Sequence variants of an antibody Fv modelled against an AB hydrolase-1 domain-containing protein

The starting design is a 229-residue antibody Fv whose heavy and light loops sit across helix, strand and loop residues of an AB hydrolase-1 domain-containing protein from Agaricomycetes.

Target sequence: MNPSDASSFNHRTEKLSTGRTYHFVDQIPTDYKQGRTPTLLCVHGFPDCWYGWRYQIKPWVQRGFRVVTPDMLGYGGTDKPKDAIDYSTKRLCADLTAILDLLSIKKAVLIGHDWGAFTVSRFALWHPDRLLALAM

Starting design: VH: QVQLVESGGGVAQPGRSLRLSCAASGFTFDDYVMHWVRQAPGKGLEWVAGIQLNEDLKYYTDSVKGRFTISRDNSRSTLYLDINSLRAEDTAVYYCARISMDTPYYYFDLWGLGTLVTVSS VL: DIQVTQSPSSLSAFVGDRVTITCRASQGINKYLNWYQQKPGRAPKLLISSASSLQRGVPSRFTASGSGTHFTLTISSLQPEDFATYYCQQTGSYSSFAFGGGTKVDIK

The two are predicted to dock like this:
């Protein structure tokens, strides 16, 4: 993983159970154990994309975390619906939950920056059962 | 001993229904994504259905959507496939398969021996 | 959905031959492709994960490579126990899976 080389990261583009298609980076530590290894789900702010996390991904993976960094709705390689109603925090949090479900992750640590901090705080409201911890 | 054992196969007429079961033992069933893969006699492998840890999240190949239902009972460590409106092309050996604990590379690391479903008139 | 096309559908070879099997994906799947071996009357067995990672207990004569849309499995010196059907499987989508059509490797 090289912060100056986006192609050195593990990219996925997936249609979620919510019907929206998200691009995200999913980086996994060497000793990953499903159900045991903690996952950091990192939510970027405005204007930004997954690449805003490029300097944190490798150090966090080296410390034994799985790191998942989506392009949020409207950004990067993720769907960009035109209507403001499509961007409610309830829908954004449902999308984040759908990413966890797709990756077979029961609970995650959510990390938010800027506008992302608002989204992750609303995630705690809507989906407390999917949350290990918040960091903002 | 880690194993998967399928049952419920047999001979059925078109339009009828069958329930296939897969009993898991020797591992924590709740922690695994589970799938059904079938193989028609003399033909290749065909992925049929999968079910996530979230039991409401289910995936199907197009040819079985609306007719097949995958489900799981974690308290009994059992995977099910309800096959409705059977067709001749559903004739196959049905395998229960487990996704690797080393996910996310989503490979099948444990397979059952299969149960044969024969659809004939 | 991501489709995979496997070639050849069958081949005949002598013990000691080098054989190569090809799998092509309908869109880029990075290294998200697995290879399985299946003998008659038996369930499939994983040989290779993540395009090139050899599973424990699989002989070193099996090698695999590829990324994107083009993948290969090679047996450098075919042995009697290697006569089987081989399948590739894409995992480029978590919600939809596909196997290749299979390659039957017969003794000549």
């Amino acid at each position: 993983m090289n912060p100056s080389d986006a192609s050195s990261f593990n990219h996925r583009t997936e249609k979620l159970s919510t019907g929206r298609t998200y691009h995200f980076v999913d980086q996994i530590p060497t000793d990953y154990k499903q159900g045991r290894t903690p996952t950091l789900l990192c939510v970027h702010g405005f204007p930004d994309c997954w690449y805003g996390w490029r300097y944190q991904i490798k150090p966090w993976v080296q410390r034994g975390f799985r790191v998942v960094t989506p392009d949020m709705l409207g950004y990067g390689g993720t769907d960009k619906p035109k209507d403001a109603i499509d961007y409610s925090t309830k829908r954004l949090c449902a999308d984040l939950t759908a990413i966890l479900d797709l990756l077979s992750i029961k609970k995650a640590v959510l990390i938010g920056h800027d506008w992302g901090a608002f989204t992750v705080s609303r995630f705690a409201l809507w989906h407390p059962d999917r949350l290990l911890a918040l960091a903002m | 001993q880690v194993q998967l054992v399928e049952s419920g196969g047999g001979v059925a007429q078109p339009g009828r229904s069958l329930r296939l079961s897969c009993a898991a033992s020797g591992f924590t069933f709740d922690d695994y994504v589970m799938h059904w893969v079938r193989q028609a006699p003399g033909k290749g492998l065909e992925w049929v259905a999968g079910i996530q840890l979230n039991e409401d999240l289910k995936y199907y190949t197009d040819s079985v959507k609306g007719r097949f239902t995958i489900s799981r009972d974690n308290s009994r460590s059992t995977l099910y496939l309800d096959i409705n409106s059977l067709r001749a092309e559903d004739t196959a050996v049905y395998y229960c398969a487990r996704i690797s604990m080393d996910t996310p590379y989503y490979y099948f690391d444990l397979w059952g021996l299969g149960t044969l479903v024969t659809v004939s008139s | 959905d991501i489709q995979v096309t496997q070639s050849p559908s069958s081949l005949s070879a002598f013990v000691g031959d080098r054989v190569t099997i090809t799998c092509r994906a309908s869109q880029g799947i990075n290294k998200y492709l697995n290879w399985y071996q299946q003998k008659p009357g038996r369930a499939p067995k994983l040989l290779i994960s993540s395009a090139s990672s050899l599973q424990r207990g699989v002989p070193s004569r099996f090698t695999a490579s590829g990324s994107g849309t083009h993948f290969t499995l090679t047996i450098s010196s075919l042995q009697p126990e290697d006569f089987a059907t081989y399948y590739c499987q894409q995992t480029g989508s978590y919600s939809s899976f596909a196997f290749g059509g299979g390659t039957k490797v017969d003794i000549k």

All structures, and the effect of every swap, are inferred by computation rather than measured. Numbering is sequential along each chain; binder residues are marked heavy or light, and unmarked residues are the target's.

Heavy Gln52 and heavy Tyr106 hydrogen-bond to Ser104 and nearby target backbone, while heavy Asp31 forms a salt bridge with Lys106. The light chain gathers around Arg12, which bonds to the backbone of light Thr91 and light Gly92. Each variant is made from the best design so far, the incumbent, and its swaps are carried forward only if it takes over.

1. Heavy p.Tyr59Phe and light p.Ser93Asp alter residues that graze the target, the first at Leu102 and the second at Arg12 and Glu14. Were the binder to take on both, the predicted result would be a large loss of binding. No reliable pose emerges. The new carboxylate may be repelled by Glu14, though its effect cannot be separated from that of removing the tyrosine hydroxyl.

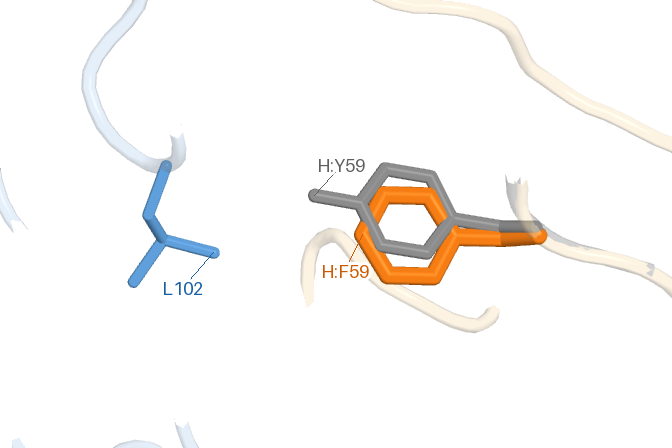
Heavy p.Tyr59Phe near Leu102, laid onto the incumbent's pose, with the old side chain gray, the new one orange and the target blue. Here and below, any dashes link polar atoms that lie close in one sampled model; a bond that most other predictions lack is treated as absent in the text.

2. Heavy p.Ile99Leu, p.Met101Phe and p.Thr103Asn accompany light p.Gly92Tyr. The isoleucine has no lasting contact, the methionine rests on Gln34, the threonine brushes Tyr32 and Gln34, and the glycine backbone bonds to Arg12. The computed effect on binding is strongly detrimental. The Fv cannot be placed with confidence; one possibility is that a ring in place of glycine distorts the loop holding Arg12.

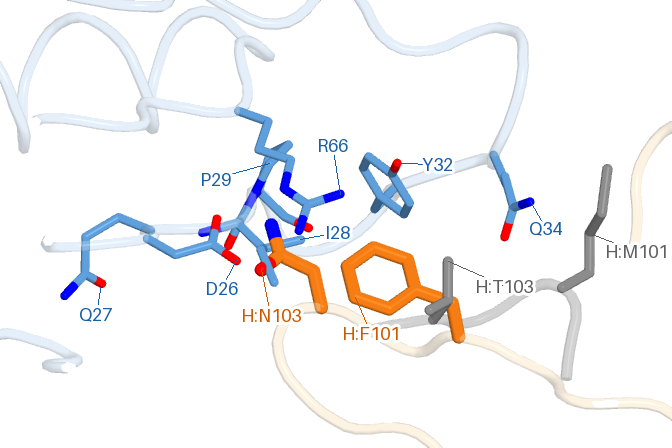
Heavy p.Thr103Asn and p.Met101Phe on the incumbent's pose, near Ile28, Tyr32, Gln34 and Arg66.

3. Heavy p.Val33Gln replaces a valine at the edge of Ser104, and light p.Tyr32Gln replaces a ring lying against Arg12. Computed against the incumbent, the outcome is negative for binding. Each glutamine only skims its predecessor's partner. Heavy Tyr32 gains packing on Gln34, but heavy Asn54 loses its bond to Asp101, heavy Pro104 its packing on Ile28, and heavy Tyr106 its bond to the Leu102 backbone, suggesting that the whole Fv shifts.

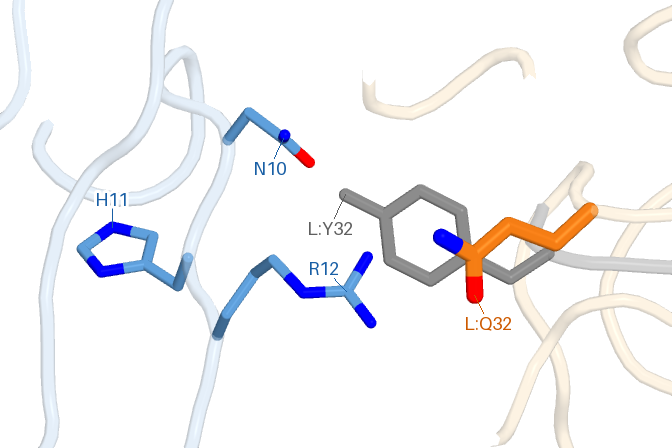
Light p.Tyr32Gln beside Asn10, His11 and Arg12.

4. Heavy p.Asn54Gln lengthens a hydrogen-bond partner of Asp101, while light p.Tyr32Phe, p.Ser93Thr and p.Tyr94Asn alter residues around Arg12. Light Tyr94 bonds to Arg12 and, by its backbone, to Glu14, and lies against both as well as Leu102 and Leu103. The predicted consequence for complex formation is a large loss. No dependable pose results, perhaps because a small polar asparagine cannot cover the target's leucines.

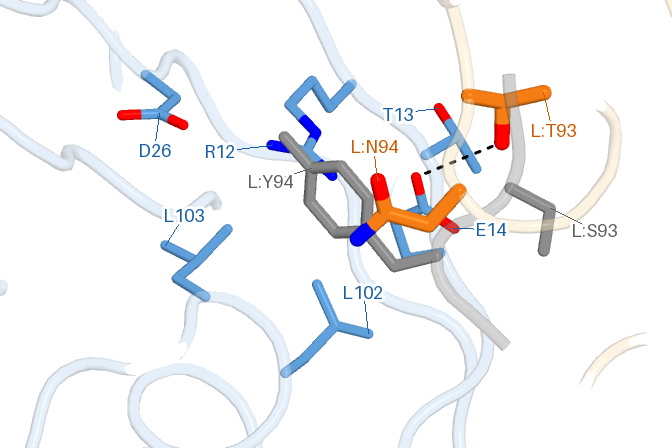
Light p.Tyr94Asn and p.Ser93Thr with Arg12, Glu14, Leu102 and Leu103.

5. Heavy p.Ile99Glu, p.Met101Tyr and p.Thr103Asn come with light p.Gly92Arg. The firm contacts of the old residues are heavy Met101 on Gln34 and the light Gly92 backbone on Arg12. Were the binder to adopt this set, binding would be expected to fall steeply. Its placement is uncertain. An arginine next to Arg12 could be repelled, and a new charge at heavy 99 could unsettle that loop.

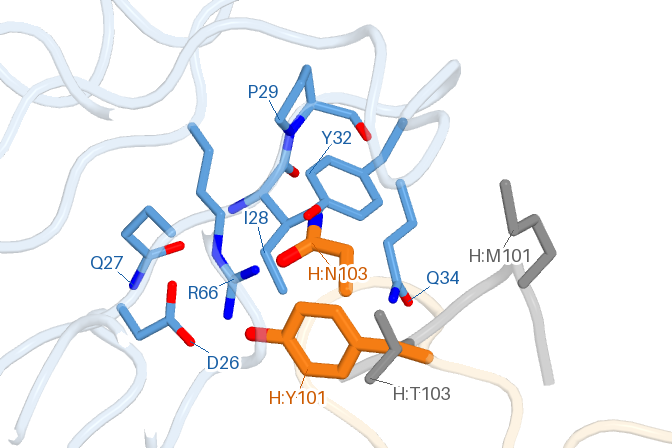
Heavy p.Met101Tyr and p.Thr103Asn on the incumbent's pose, near Ile28, Tyr32 and Gln34.

6. Light p.Tyr32Arg and p.Gly92Arg change two partners of Arg12, which meet it by ring packing and a backbone hydrogen bond respectively. The modelled effect on binding is severely detrimental. No convincing complex forms, plausibly because two added positive charges crowd a target residue that is itself positive.

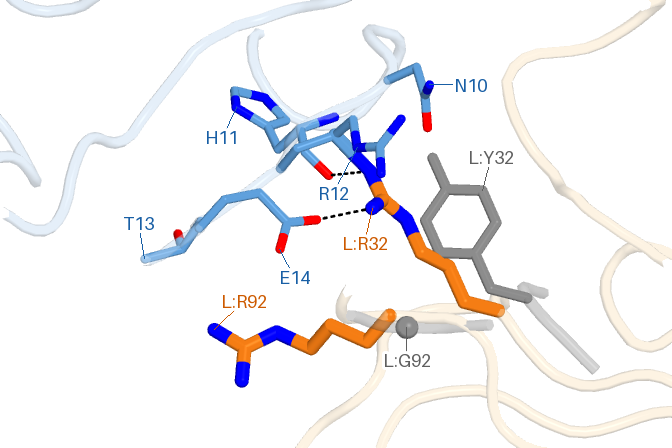
Light p.Tyr32Arg and p.Gly92Arg along the target stretch from Asn10 to Glu14.

7. Heavy p.Val33Gln, p.Gln52Ser and p.Pro104Val join light p.Thr91Tyr. The valine grazes Ser104, the glutamine bonds to Ser104 and the backbone of Asp101 and Leu102, the proline lies on Ile28 and Arg66, and the threonine backbone bonds to Arg12. Computed against the incumbent, the outcome is sharply negative for binding. The pose is unresolved. Serine is probably too short to make the glutamine's bonds, and losing proline may loosen its loop.

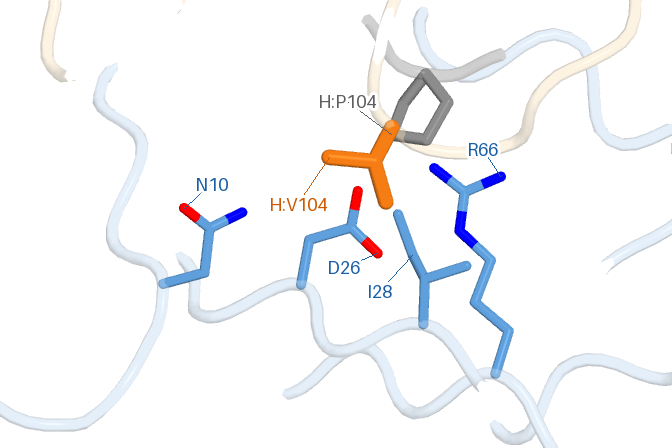
Heavy p.Pro104Val on the incumbent's pose, with Asn10, Asp26, Ile28 and Arg66.

8. Heavy p.Leu53Ile and p.Leu57Asn are combined with light p.Tyr32Arg and p.Gly92Asp. Heavy Leu53 rests on Ser104 and Lys106, heavy Leu57 on Asp101, and both light residues engage Arg12. The expected consequence for complex formation is a large loss, with no trustworthy pose. Aromatic, basic and acidic replacements of light Gly92 have all accompanied this result, hinting that space or backbone shape matters more than charge.

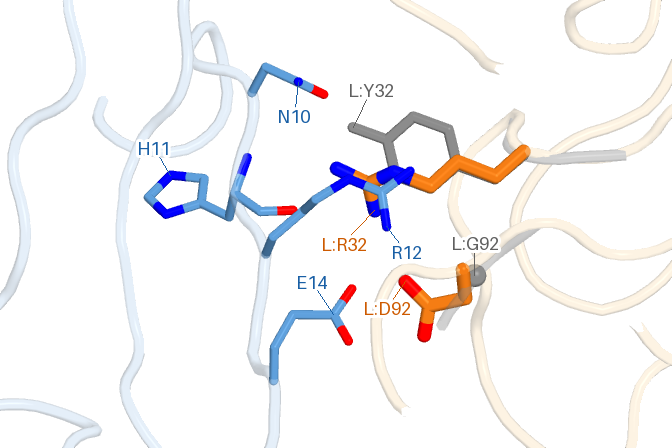
Light p.Tyr32Arg and p.Gly92Asp on the incumbent's pose, near Asn10, Arg12 and Glu14.

9. Light p.Asn30Tyr replaces a residue bonded to the His11 backbone, and light p.Tyr94Leu replaces the ring that bonds to Arg12 and spans Glu14, Leu102 and Leu103. Were the binder to take on both, the predicted result would be improved binding, and this variant becomes the incumbent. Light Leu94 keeps the backbone bond to Glu14 and still lies against Arg12, Glu14 and Leu102, while light Tyr30 merely brushes Ser7, Phe9 and His11. Heavy Tyr106 trades its bond to the Leu102 backbone for one to Arg66 and packing on Arg12, and heavy Asp31 meets Gln34. The smaller leucine may preserve nonpolar contact while letting the Fv resettle, although neither swap is isolated.

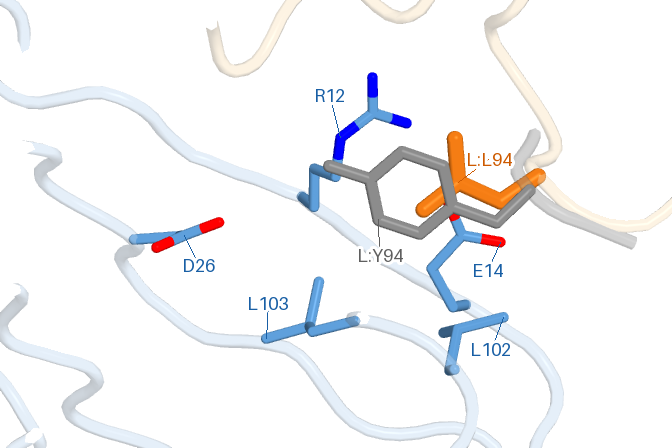
Light p.Tyr94Leu among Arg12, Glu14, Leu102 and Leu103.

10. Heavy p.Met101Gln changes the residue resting on Gln34. Light p.Tyr32Asn removes a ring that now lies on His11 and Arg12 and bonds to the His11 backbone. The predicted effect on binding is favorable, and both swaps are kept. Heavy Gln101 retains the packing and adds a backbone-to-backbone bond with Gln34, while light Asn32 bonds to Asn10. Light Tyr30 settles onto Phe9 and Asn10, and heavy Tyr106 bonds to the Leu103 backbone. These gains appear to outweigh the contacts given up, by heavy Asp31 with Gln34 and by heavy Pro104 and heavy Tyr106 with Arg12.

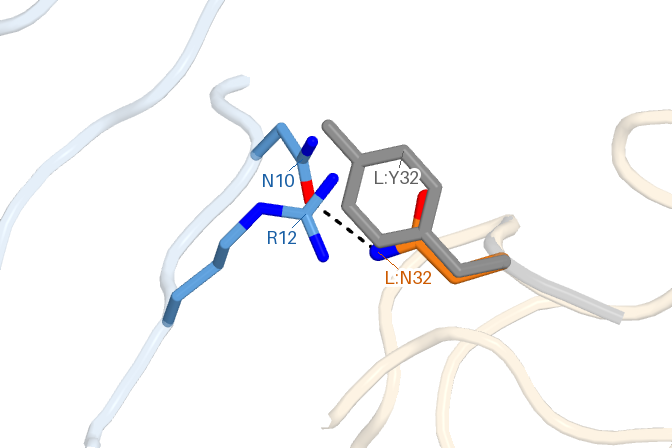
Light p.Tyr32Asn near Asn10 and Arg12, with the old binder laid onto the new pose.

11. Light p.Asn32Tyr restores tyrosine in place of the Asn10 partner, and light p.Gly92Arg alters the glycine whose backbone bonds to Arg12. Computed against the incumbent, the outcome is strongly negative for binding. No reliable pose remains. Because earlier designs dock with light Tyr32, the arginine is the likelier cause.

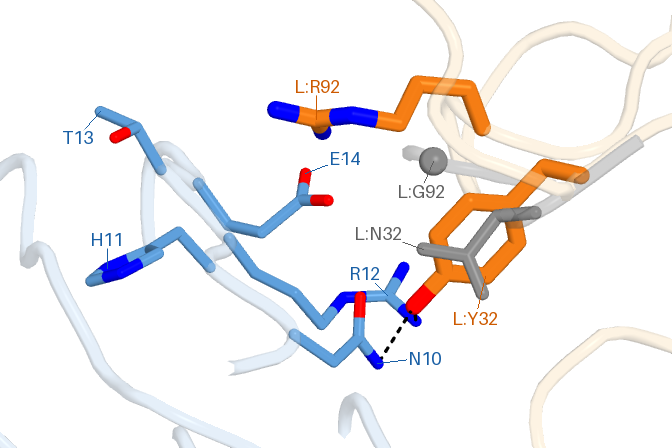
Light p.Gly92Arg and p.Asn32Tyr beside Asn10, His11, Arg12 and Glu14.

12. Heavy p.Leu57Ile, p.Gln101Phe and p.Asp102Glu accompany light p.Phe97Leu. Heavy Leu57 rests on Asp101, heavy Gln101 packs and bonds with Gln34, heavy Asp102 skims Tyr32 through Gln34, and light Phe97 has no persistent contact. The predicted consequence for complex formation is a gain, and all four swaps enter the incumbent. Heavy Ile57 reaches Ser17 as well as Asp101, and heavy Phe101 lies on Gln34 without the backbone bond. The other two new residues make no steady contact, and heavy Asn54 loses its bond to Asp101. Better packing by the branched chain or the ring may compensate, but the credit cannot be divided.

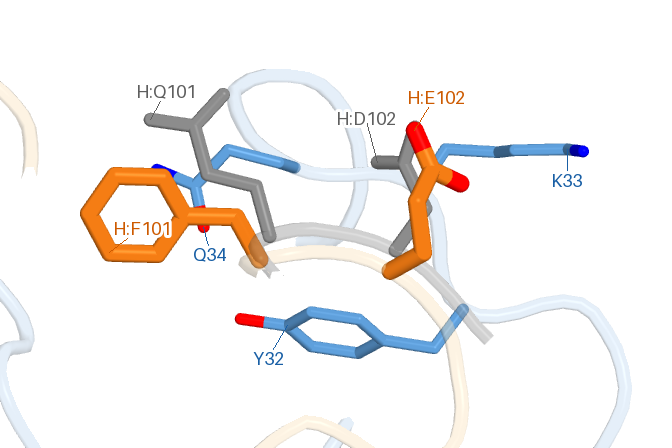
Heavy p.Gln101Phe and p.Asp102Glu beside Tyr32, Lys33 and Gln34.

13. Heavy p.Phe101Leu comes with light p.Tyr30Thr, p.Gly92Asp and p.Leu94Tyr. The phenylalanine covers Gln34; light Tyr30 lies on Phe9 and Asn10 and bonds to Gln27; the glycine and leucine hold Arg12 and Glu14 between them. Were the binder to accept these swaps, modelled binding would drop greatly. The complex is no longer well defined, possibly because two packing rings are removed while the glycine is again replaced.

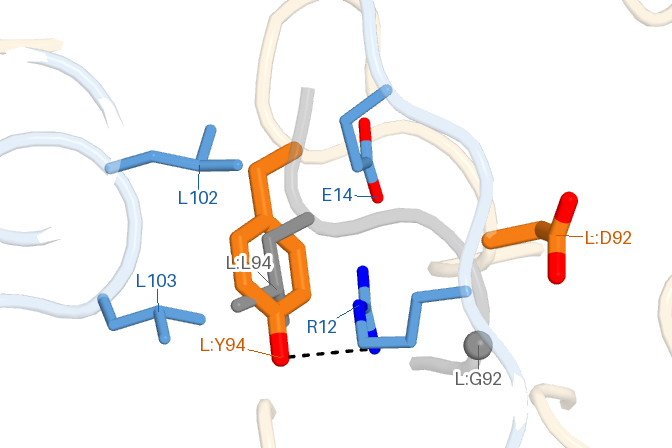
Light p.Leu94Tyr and p.Gly92Asp with Arg12, Glu14, Leu102 and Leu103.

14. Heavy p.Phe101Asn replaces the ring on Gln34, and light p.Asn32Gln lengthens the amide bonded to Asn10. The computed effect on binding is strongly detrimental. Both sites nonetheless keep their contacts and add more: heavy Asn101 makes a backbone bond with Gln34, and light Gln32 reaches Arg12 and the His11 backbone. Elsewhere, heavy Tyr106 loses its bonds to Arg66 and the Leu103 backbone, and light Tyr30 its bond to Gln27. The local gains may come at the cost of the wider fit.

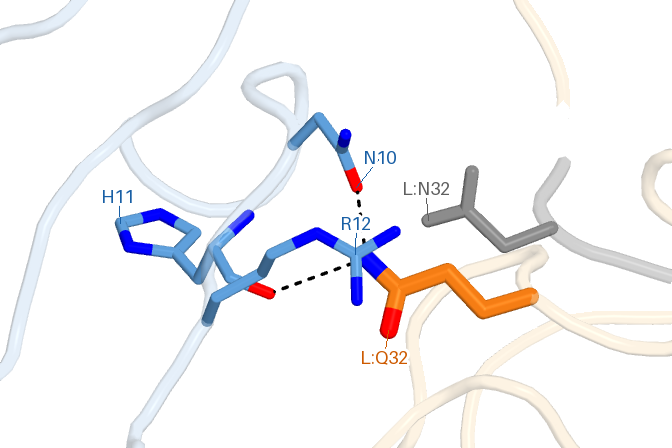
Light p.Asn32Gln beside Asn10, His11 and Arg12.

15. Heavy p.Val33Leu and p.Asn54Ser alter residues in glancing contact with Ser104 and Asp101 respectively. Computed against the incumbent, the outcome is sharply negative for binding. The leucine still only grazes Ser104, and the serine has no lasting partner. These small contact changes do not explain so large a loss.

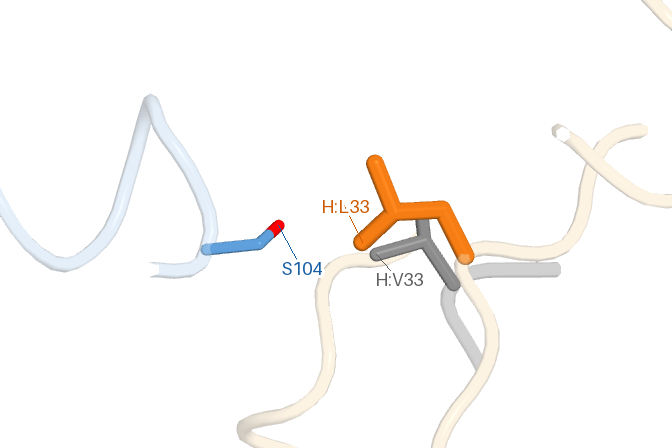
Heavy p.Val33Leu next to Ser104.

16. Light p.Tyr30Ser removes the ring that meets Phe9, Asn10 and Gln27, and light p.Leu94Tyr restores the starting residue at Arg12 and Glu14. The predicted consequence for complex formation is a large loss. Light Ser30 only skims Asn10. Light Tyr94 regains its Arg12 bond and leucine packing, and heavy Asn54 its Asp101 bond, but heavy Tyr106 releases Arg66 and Leu103, and light Ser95 releases Glu14. Serine seems too small for its site, while the tyrosine may favor the earlier seating.

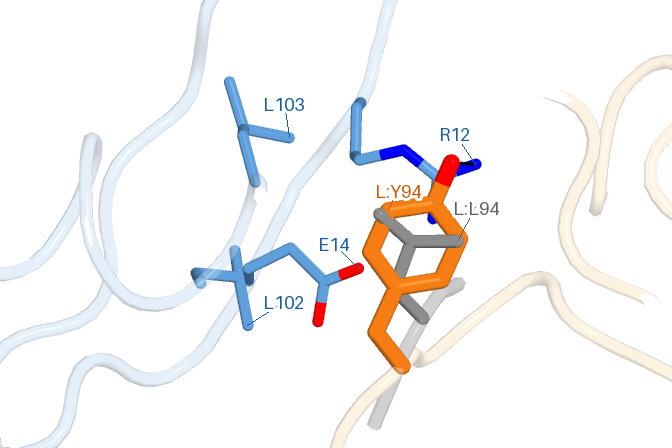
Light p.Leu94Tyr among Arg12, Glu14, Leu102 and Leu103.

17. Light p.Ser93Tyr replaces a serine now bonded to Glu14, and light p.Leu94Lys replaces the leucine that lies on Arg12 and bonds to Glu14 through its backbone. Were the binder to take on both, binding would be predicted to weaken greatly. No credible pose is found. Tyrosine may be too bulky to reproduce the serine's bond, and lysine may be repelled by Arg12.

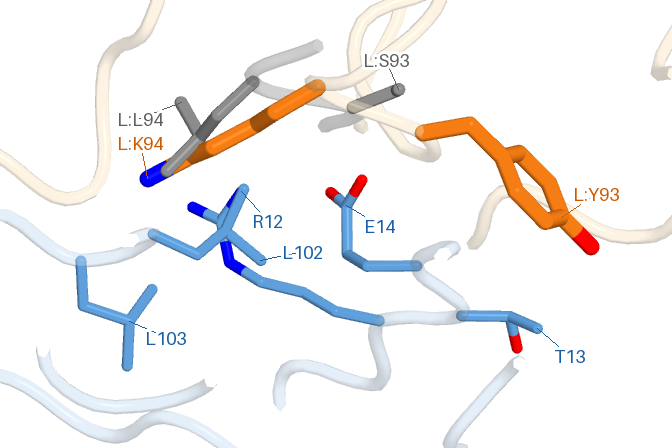
Light p.Leu94Lys and p.Ser93Tyr with Arg12, Glu14, Leu102 and Leu103.

The best design overall is variant 12, which has a confidently modelled interface and is predicted to bind far better than the start. Relative to the start, it carries heavy p.Leu57Ile, p.Met101Phe and p.Asp102Glu, and light p.Asn30Tyr, p.Tyr32Asn, p.Tyr94Leu and p.Phe97Leu.

Final design: VH: QVQLVESGGGVAQPGRSLRLSCAASGFTFDDYVMHWVRQAPGKGLEWVAGIQLNEDIKYYTDSVKGRFTISRDNSRSTLYLDINSLRAEDTAVYYCARISFETPYYYFDLWGLGTLVTVSS VL: DIQVTQSPSSLSAFVGDRVTITCRASQGIYKNLNWYQQKPGRAPKLLISSASSLQRGVPSRFTASGSGTHFTLTISSLQPEDFATYYCQQTGSLSSLAFGGGTKVDIK

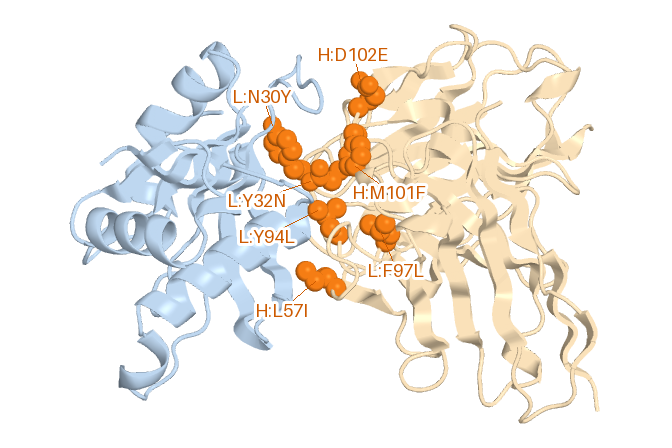
The whole final complex, with the target pale blue, the binder pale orange and side chains that differ from the start as orange spheres.

The predictions favor a light chain that holds Arg12 through the backbone of light Thr91 and light Gly92, and Glu14 through small serines at light 93 and 95 and the backbone of a nonpolar leucine at light 94. Nearby, they favor a tyrosine at light 30, to cover Phe9 and Asn10 and bond to Gln27, and a short amide at light 32 for Asn10.

On the heavy chain, the favored design uses far-reaching polar side chains: heavy Gln52 for Ser104 and the neighboring backbone, and heavy Tyr106 for Arg66 and the Leu103 backbone. An acid at heavy 31 pairs with Lys106, aliphatic residues at heavy 53 and 57 cover Ser104, Ser17 and Asp101, and heavy Phe101, heavy Thr103 and heavy Tyr105 engage the loop bearing Tyr32 and Gln34.

The predictions disfavor any tested replacement of light Gly92, added positive charge near Arg12, larger residues at heavy 33, and local gains that cost heavy Tyr106 its hydrogen bonds. Since every variant combines swaps, each preference for a single position remains an inference.